The target is large ribosomal subunit protein bL21 from Wigglesworthia glossinidia brevipalpis.

Target sequence (residues written without a prefix): MYAIFKINGVQYKAKSGSVVCLNKISGDIGSTIEIKKIMALFNDEKIIFGQPFIKNSRIIATIKKHINGKKISIVKFSRRKHFKKITGYRQKLTNIKIIDICC

Starting antibody Fv (heavy chain H: and light chain L:, each numbered sequentially): VH: QVQLVQSGAEVKKPGASVKVSCKASGYGSIDYLYHWVRQAPGQGLEWMGYILMKSGYTKYNEKFKGKATMTSDTSASTAYMELSSLRSDDTAVYYCARNSHSHETIAYWGQGTTVTVSS VL: DIVMTQSPSTLSASVGDRVTITCKASQSVDDDLAWYQQKPGKAPKLLISDADILASGVPSRFSGSGSGTEFTLTISSLQPDDFATYFCQQYYILPLTFGQGTKLEIK

Predicted structure:
Amino acid sequence: MYAIFKINGVQYKAKSGSVVCLNKISGDIGSTIEIKKIMALFNDEKIIFGQPFIKNSRIIATIKKHINGKKISIVKFSRRKHFKKITGYRQKLTNIKIIDICC
Amino acid sequence: QVQLVQSGAEVKKPGASVKVSCKASGYGSIDYLYHWVRQAPGQGLEWMGYILMKSGYTKYNEKFKGKATMTSDTSASTAYMELSSLRSDDTAVYYCARNSHSHETIAYWGQGTTVTVSS
Amino acid sequence: DIVMTQSPSTLSASVGDRVTITCKASQSVDDDLAWYQQKPGKAPKLLISDADILASGVPSRFSGSGSGTEFTLTISSLQPDDFATYFCQQYYILPLTFGQGTKLEIK
Repeated sequence: MYAIFKINGVQYKAKSGSVVCLNKISGDIGSTIEIKKIMALFNDEKIIFGQPFIKNSRIIATIKKHINGKKISIVKFSRRKHFKKITGYRQKLTNIKIIDICC
Repeated sequence: QVQLVQSGAEVKKPGASVKVSCKASGYGSIDYLYHWVRQAPGQGLEWMGYILMKSGYTKYNEKFKGKATMTSDTSASTAYMELSSLRSDDTAVYYCARNSHSHETIAYWGQGTTVTVSS
Repeated sequence: DIVMTQSPSTLSASVGDRVTITCKASQSVDDDLAWYQQKPGKAPKLLISDADILASGVPSRFSGSGSGTEFTLTISSLQPDDFATYFCQQYYILPLTFGQGTKLEIK
């Protein structure tokens, strides 16, 4: 069984026992979170879709670590203004371990 | 410092029920899973299920559905497990346990509660 | 359910011996494998997490290895305090399951 879930506007796919890398969420390492915004559940025989979320379902997960991603450079050019702009950005990520997917 | 302190030993007759408590100490104790694990005399360890203390959400091992009922009281930082319709083969030590501060692995164990069911 | 099978069931050894205990899973558990030590009348004590990471305060004579379906716990030089029962446990998926245990006895 696996699920499609949504956190902070972003969709993710997970199955029990997997580690999923998310855009950073708050929480202490080792603490447990509940994810209730589940858009779809897939098992061997059927697919359940939410409208937009499946009622009475949740994912139980443990926060494993918070990661600072590599710096990403955003470059803007303007030939008429004769300038170049470079902006740095670090993506912050959180790994979670999927303990259980419940419906 | 995490400590799990369980209620004392119980002697019960068949057909009775028993409720075991597990008081957790330490900062943020309600944010963790609390597991119940059984050990019959001379036997190995069996996972019975967990409760997420802060929400009361439970997951049971299918083997213990209908036998065990897990609850929590977040204001008291206490998890409970009730065993119903006791039989002699329910005689065991019952542990509560919690995962590590940094990992999902069970790391902190209560001292165990011996439940003896005899006629 | 993932069945965890330990071997041997009982092991007799002397102080100073090197011992190895094996744990097999009925399907892959990646490295989501813990080892516990239990002495009579006491709660289990975590020794190893993630197959090979020593828990805090555990002596360096303990080591773990393996991934997937086969795992080992090794004690490089037995001490008197090491005579106990040892359990492996998978936490890859629910239900959580333990091996049947290995009793390590003095020879």

All structures and binding changes here are computed predictions, not experimental observations.

The first trial combines H:S102E, L:Y92D and L:I93L, and the predicted effect on binding is neutral. L:D92 trades the tyrosine's contact with target G17 for a salt bridge and backbone hydrogen bond to K97. L:L93 still rests on S16, and H:E102 only grazes I29. Hydrogen bonds to T32, E34 and K64 disappear elsewhere, perhaps cancelling the gain. The starting design remains the incumbent.

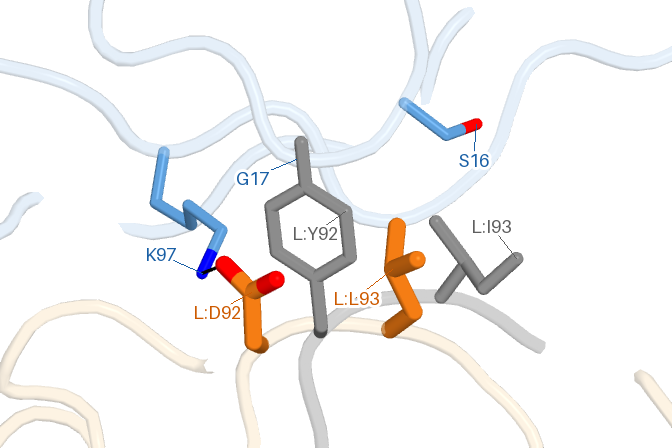
L:Y92D and L:I93L, with old side chains in gray, new ones in orange and target S16, G17 and K97 in blue. Here and below, any dashes link polar atoms that lie close in one sampled model; a bond that most other predictions lack is treated as absent in the text.

With H:L33W, L:D32Y and L:Y91D, predicted affinity falls steeply. H:L33 sits against T32 and I60, while L:D32 and L:Y91 hold K97. The variant docks differently, with the tryptophan against N56, R58 and C102, and L:D91 paired with K36. Extra bulk and a lost hold on K97 could each explain the move.

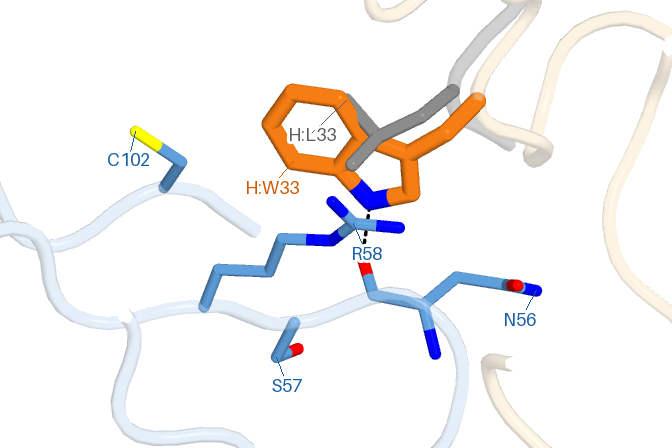
H:L33W near target N56, R58 and C102, with the incumbent overlaid on the variant's pose.

Placed in the incumbent, H:L52Y, H:Y57S and H:H101G shift modelled binding favorably. H:Y52 covers T32 and E34 as the leucine did. The small H:S57 gives up I60 and C102 but stays against R58 and hydrogen-bonds to E34, while H:G101 remains peripheral. New hydrogen bonds from H:Y50 to D100 and from the H:L33 backbone to T32 suggest a closer fit. All three changes carry forward.

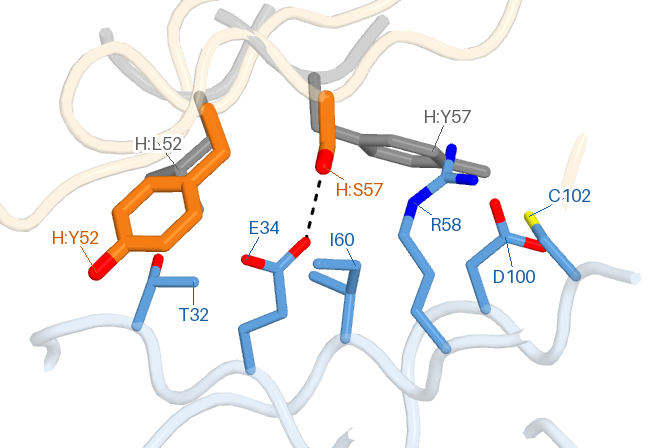
H:Y57S and H:L52Y beside target T32, E34, R58 and I60.

My prediction is that H:S55R, H:E104Q and L:I93L together weaken binding. The long arginine loses the serine's hydrogen bond to E34. H:Q104 bonds to T62 but, being uncharged, cannot keep the salt bridges to K64 and K97. L:L93 preserves the S16 contact, so the heavy-chain changes are the likelier causes.

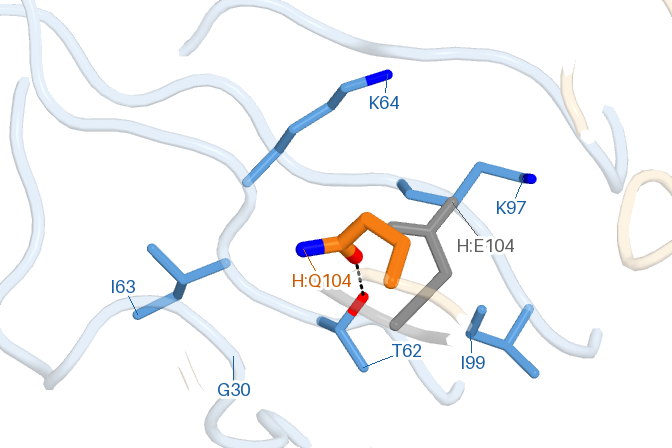
H:E104Q among target T62, K64, K97 and I99.

The variant with H:Y50V, H:Y52T and L:Y92D is expected to bind far less strongly than the incumbent. The heavy-chain tyrosines cover I60, D100, T32 and E34, a surface that smaller side chains may struggle to fill. The variant cannot be placed reliably on the target, so its contacts are unknown.

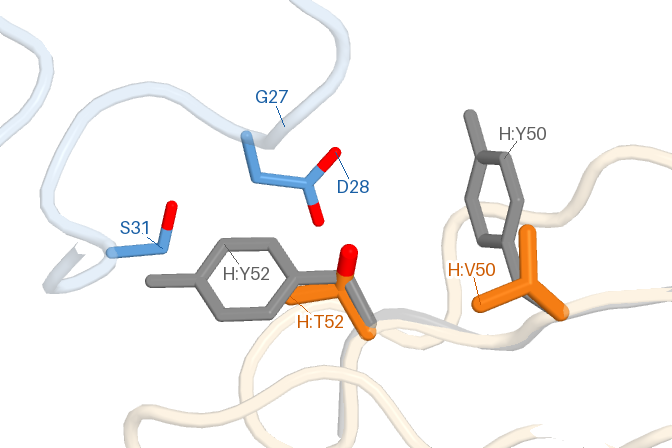
H:Y52T and H:Y50V with target G27, D28 and S31, the incumbent overlaid on the variant's pose.

For H:N99P, H:S102E and H:E104D, the computed call is favorable. H:P99 lies against G30 instead of hydrogen-bonding to it, and may stiffen its loop. H:E102 only brushes I29. The shorter H:D104 keeps the salt bridge to K64 but lets go of K97, while L:D32 and L:D50 now also pair with K64. Surrounding that lysine with acids plausibly helps. This becomes the incumbent.

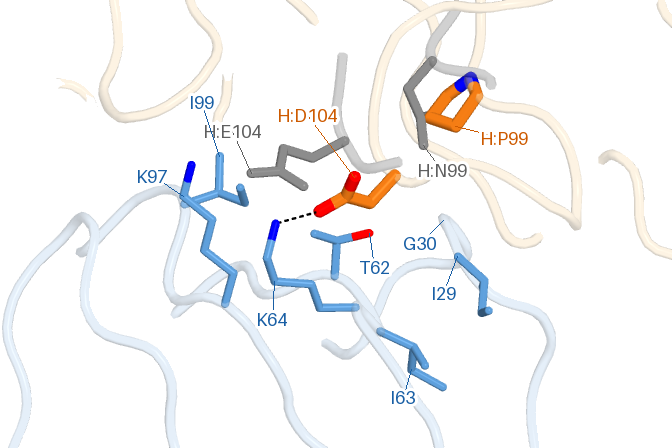
H:E104D and H:N99P near target G30, T62, K64 and K97.

Where H:D31N, H:H103G and L:I93L are made, predicted affinity is preserved. H:N31 retains the bond to T32, which runs between backbones and needs no particular side chain. H:G103 skims the surface, and L:L93 settles on S16. H:D104 regains K97 as L:D32 loses K64, apparently an even trade, and the incumbent stays.

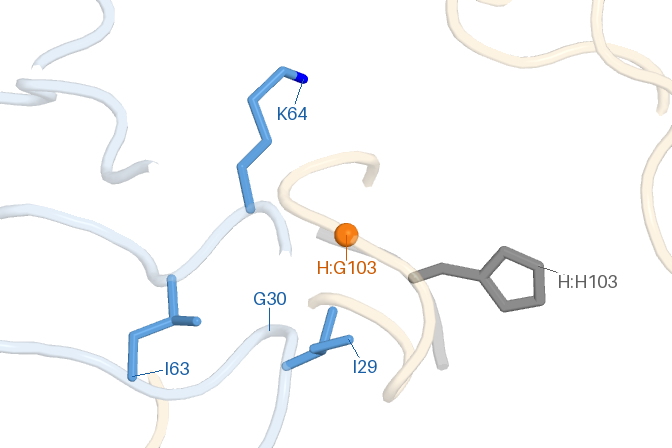
H:H103G beside target I29, G30, I63 and K64.

Adding H:D31N, H:H103G and L:L96W to the incumbent leaves modelled binding about where it was. The backbone bond to T32 survives, and the same exchange of lysine partners occurs. L:W96 just reaches I99, where the leucine had no lasting contact. None of these changes is kept.

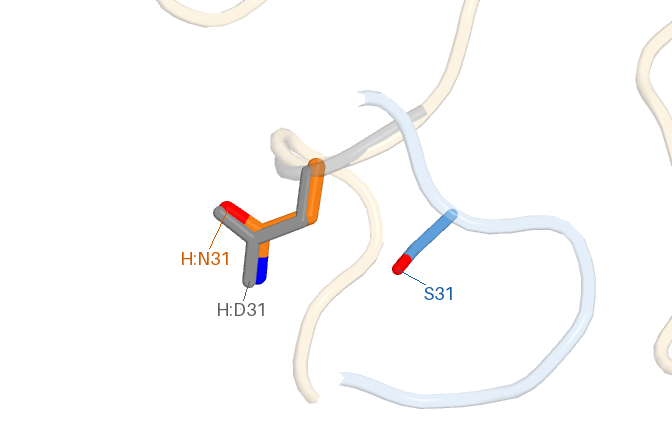
H:D31N next to target S31.

I expect H:H103G, L:D30R and L:L96W to strengthen binding. L:R30 hydrogen-bonds to the backbone of G17, whereas the aspartate had no regular partner. L:W96 now lies firmly against I99, and beside the lightly touching H:G103, H:D104 bridges both K64 and K97. The previous trial shares the glycine and tryptophan, which points toward the arginine, though H:D31 also differs between the variants. All three changes join the incumbent.

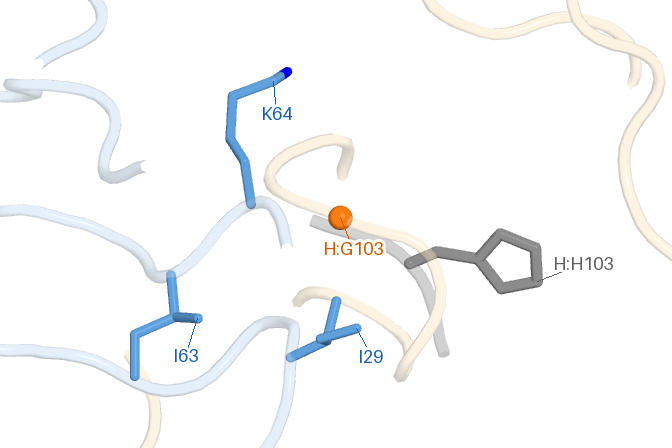
H:H103G alongside target I29, I63 and K64.

In the predictions, the variant with H:G103I, L:Y91R and L:Y92D binds about as strongly as the incumbent. H:I103 makes only glancing contact. L:R91 keeps the backbone bond to K97 despite bringing a like charge close, and L:D92 loosens the contact with G17. H:D104 loses its bridge to K97, but L:R30 gains contacts at S16 and G17, which may compensate. The incumbent stands.

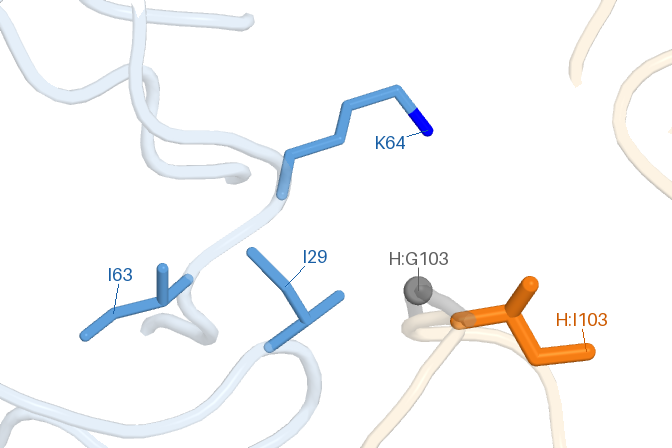
H:G103I near target I29, I63 and K64.

Next come H:G28T, H:P99N and L:L94A, and the computed verdict is strongly unfavorable. Alanine is too short to replace L:L94 against I99 and D100. H:N99 recovers its hydrogen bond to G30 but gives up proline's rigidity, and H:T28 merely grazes D28. H:Y50 also slides off I60. Lost hydrophobic contact and a looser loop are both plausible causes.

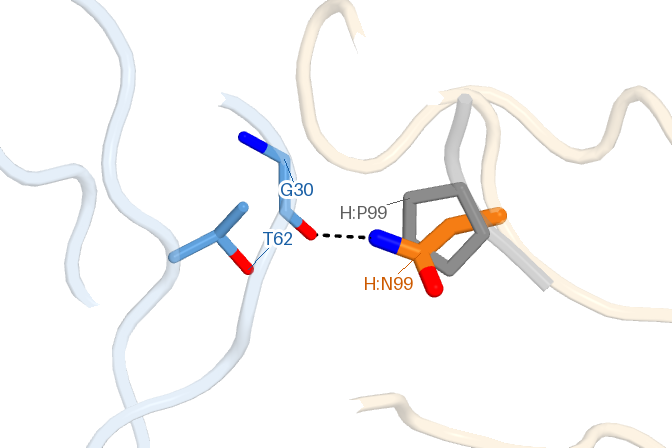
H:P99N beside target G30 and T62.

With H:L33N, H:Y52R and L:I93Q, expected affinity drops sharply. In the incumbent, H:L33 and H:Y52 cover T32, I60 and E34, while L:I93 hardly meets S16. More polar side chains probably suit the T32 and I60 patch poorly, but no dependable docking emerges to show how.

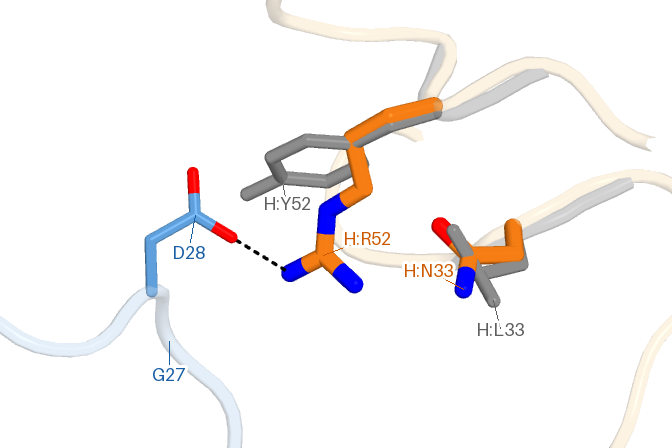
H:Y52R and H:L33N with target G27 and D28, the incumbent overlaid on the variant's pose.

Introducing H:G101S, H:D104N and L:D50E leaves predicted binding roughly level. H:N104 loses the salt bridges but hydrogen-bonds to T62 and stays against K97. L:E50 still pairs with K64, and H:S101 remains marginal. A charge at H:104 thus seems dispensable here, perhaps because light-chain acids still serve the lysines. The incumbent is retained.

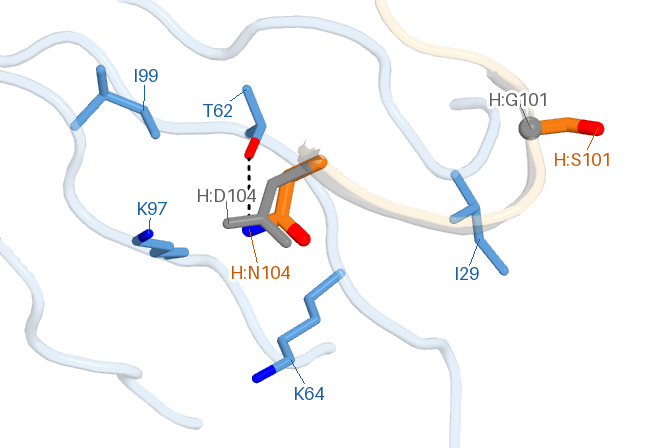
H:D104N and H:G101S near target I29, T62, K64 and K97.

My expectation is that H:D31N, L:I53E and L:Y92H leave binding unchanged. The backbone bond to T32 persists, L:53 stays out of contact, and histidine takes over the tyrosine's place on G17. The interface changes little, and the variant is set aside.

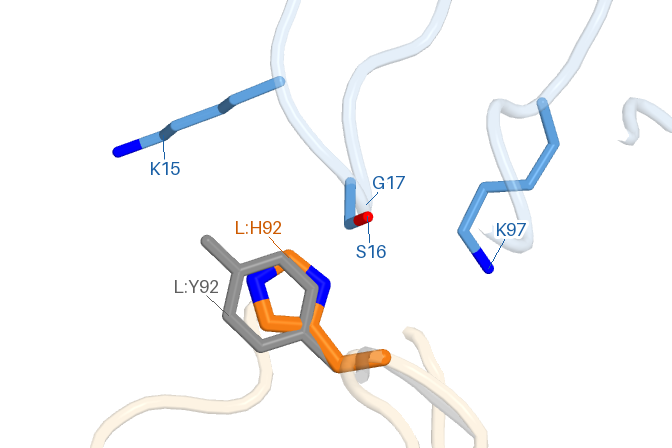
L:Y92H beside target S16, G17 and K97.

The variant with H:Y32Q, H:T58W and H:E102I is modelled as binding less strongly than the incumbent. H:Q32 offers a hydrogen bond to the G30 backbone in place of a ring lying across G30 and S31. H:W58 keeps the backbone bond to R58, and H:I102 only brushes K64. Losing the ring may be the main cost, though H:L33 also loses its bond to T32 and H:Y50 leaves I60.

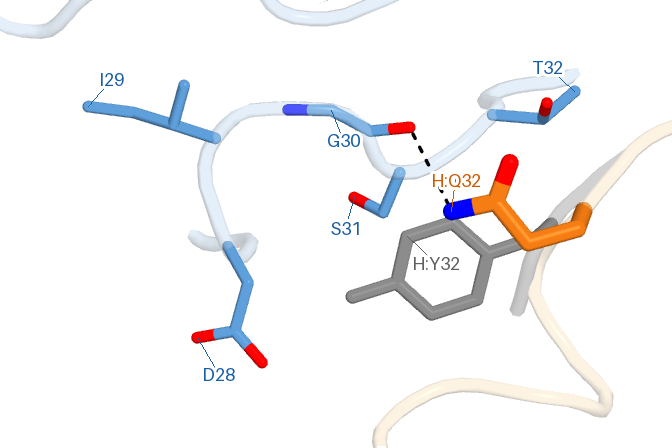
H:Y32Q near target G30, S31 and T32.

For H:S57E, H:K59H and L:R30T, the predicted effect is unfavorable. H:E57 gains a salt bridge to R58 but puts a negative charge beside E34, which loses its hydrogen bonds from H:S57 and H:S55. H:H59 reduces the D100 salt bridge to a hydrogen bond, and L:T30 no longer reaches G17. A poorer match to the target's acids is a reasonable reading.

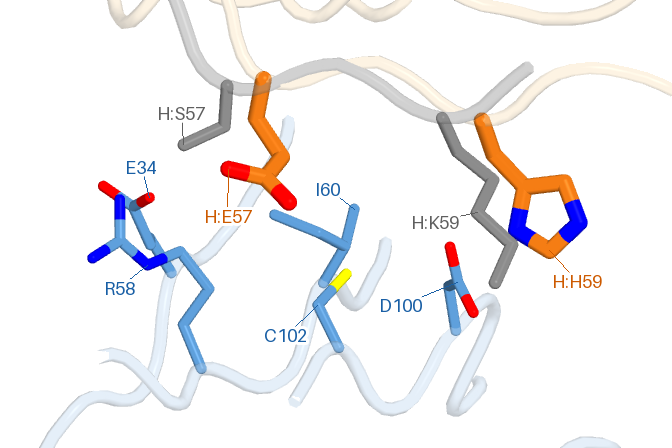
H:S57E and H:K59H among target E34, R58, I60 and D100.

Where H:G101H, L:R30E and L:Y92H are made, computed affinity holds steady. H:H101 grazes I29 as the glycine did, and L:H92 maintains the G17 contact. L:E30 loses the arginine's bond to G17 at no clear cost, so that bond alone is unlikely to explain the earlier gain with L:D30R. The incumbent stays.

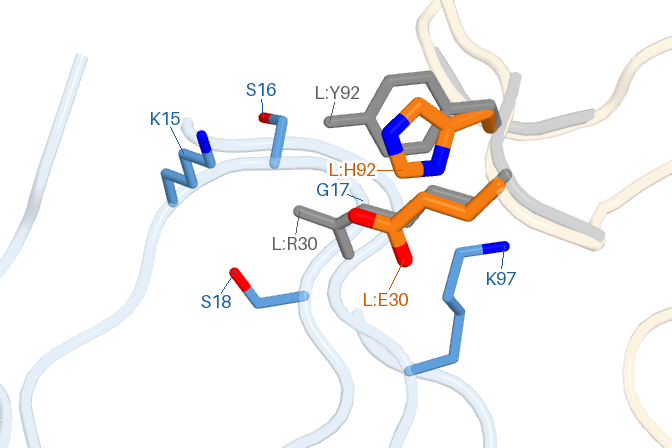
L:Y92H and L:R30E near target K15, S16, G17 and S18.

Placed in the incumbent, H:P99S, H:G103E and L:R30Q shift predicted binding far downward. H:S99 scarcely meets G30, neither H:E103 nor L:Q30 keeps a contact, and L:D50 loses its bridge to K64. Since the previous variant tolerates losing L:R30, a change in the shape of the heavy-chain loop is the likelier explanation.

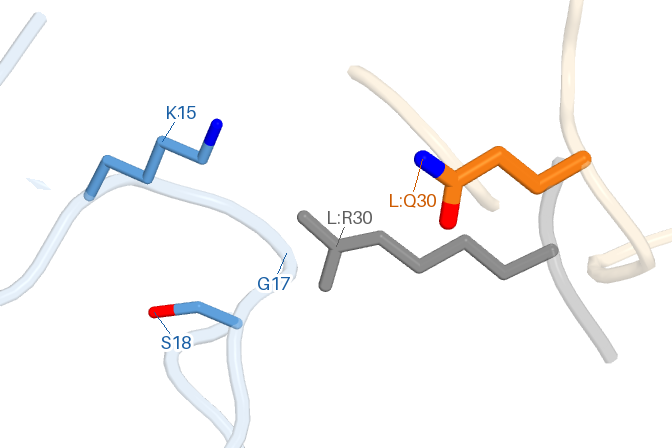
L:R30Q beside target K15, G17 and S18.

The best design overall carries H:L52Y, H:Y57S, H:N99P, H:H101G, H:S102E, H:H103G, H:E104D, L:D30R and L:L96W. It is predicted to bind far better than the start, with a confidently modelled interface.

Its sequence: VH: QVQLVQSGAEVKKPGASVKVSCKASGYGSIDYLYHWVRQAPGQGLEWMGYIYMKSGSTKYNEKFKGKATMTSDTSASTAYMELSSLRSDDTAVYYCARPSGEGDTIAYWGQGTTVTVSS VL: DIVMTQSPSTLSASVGDRVTITCKASQSVRDDLAWYQQKPGKAPKLLISDADILASGVPSRFSGSGSGTEFTLTISSLQPDDFATYFCQQYYILPWTFGQGTKLEIK

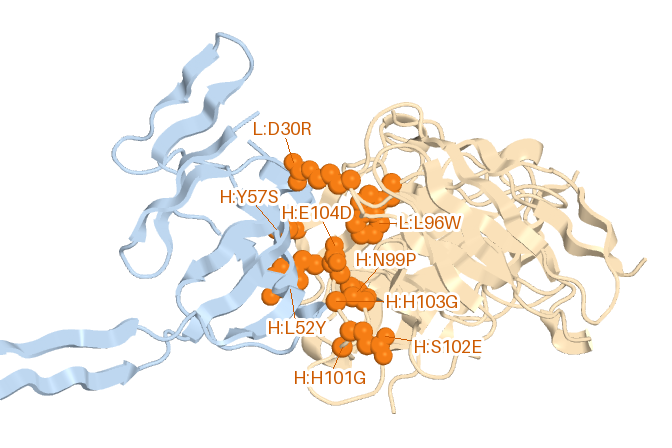
The final complex, with the target in pale blue, the binder in pale orange and side chains that differ from the start as orange spheres.

What does this target want? The changes come in groups, so advice on single positions is inference. The predictions favor hydrophobic and aromatic cover: H:Y32 over G30 and S31, H:L33, H:Y50 and H:Y52 around T32 and I60, and L:L94 and L:W96 at I99. Around that core, they favor small hydrogen-bonding side chains at H:55 and H:57 for E34, lysine at H:59 for D100, and acids at L:32 and L:50 for K97 and K64. Proline is preferred at H:99, while H:104 accepts aspartate or asparagine. H:31, H:101 and L:92 leave room for variation.

The predictions argue against shrinking the core side chains, making H:33 bulky or polar, replacing H:P99, and placing an acid next to target E34.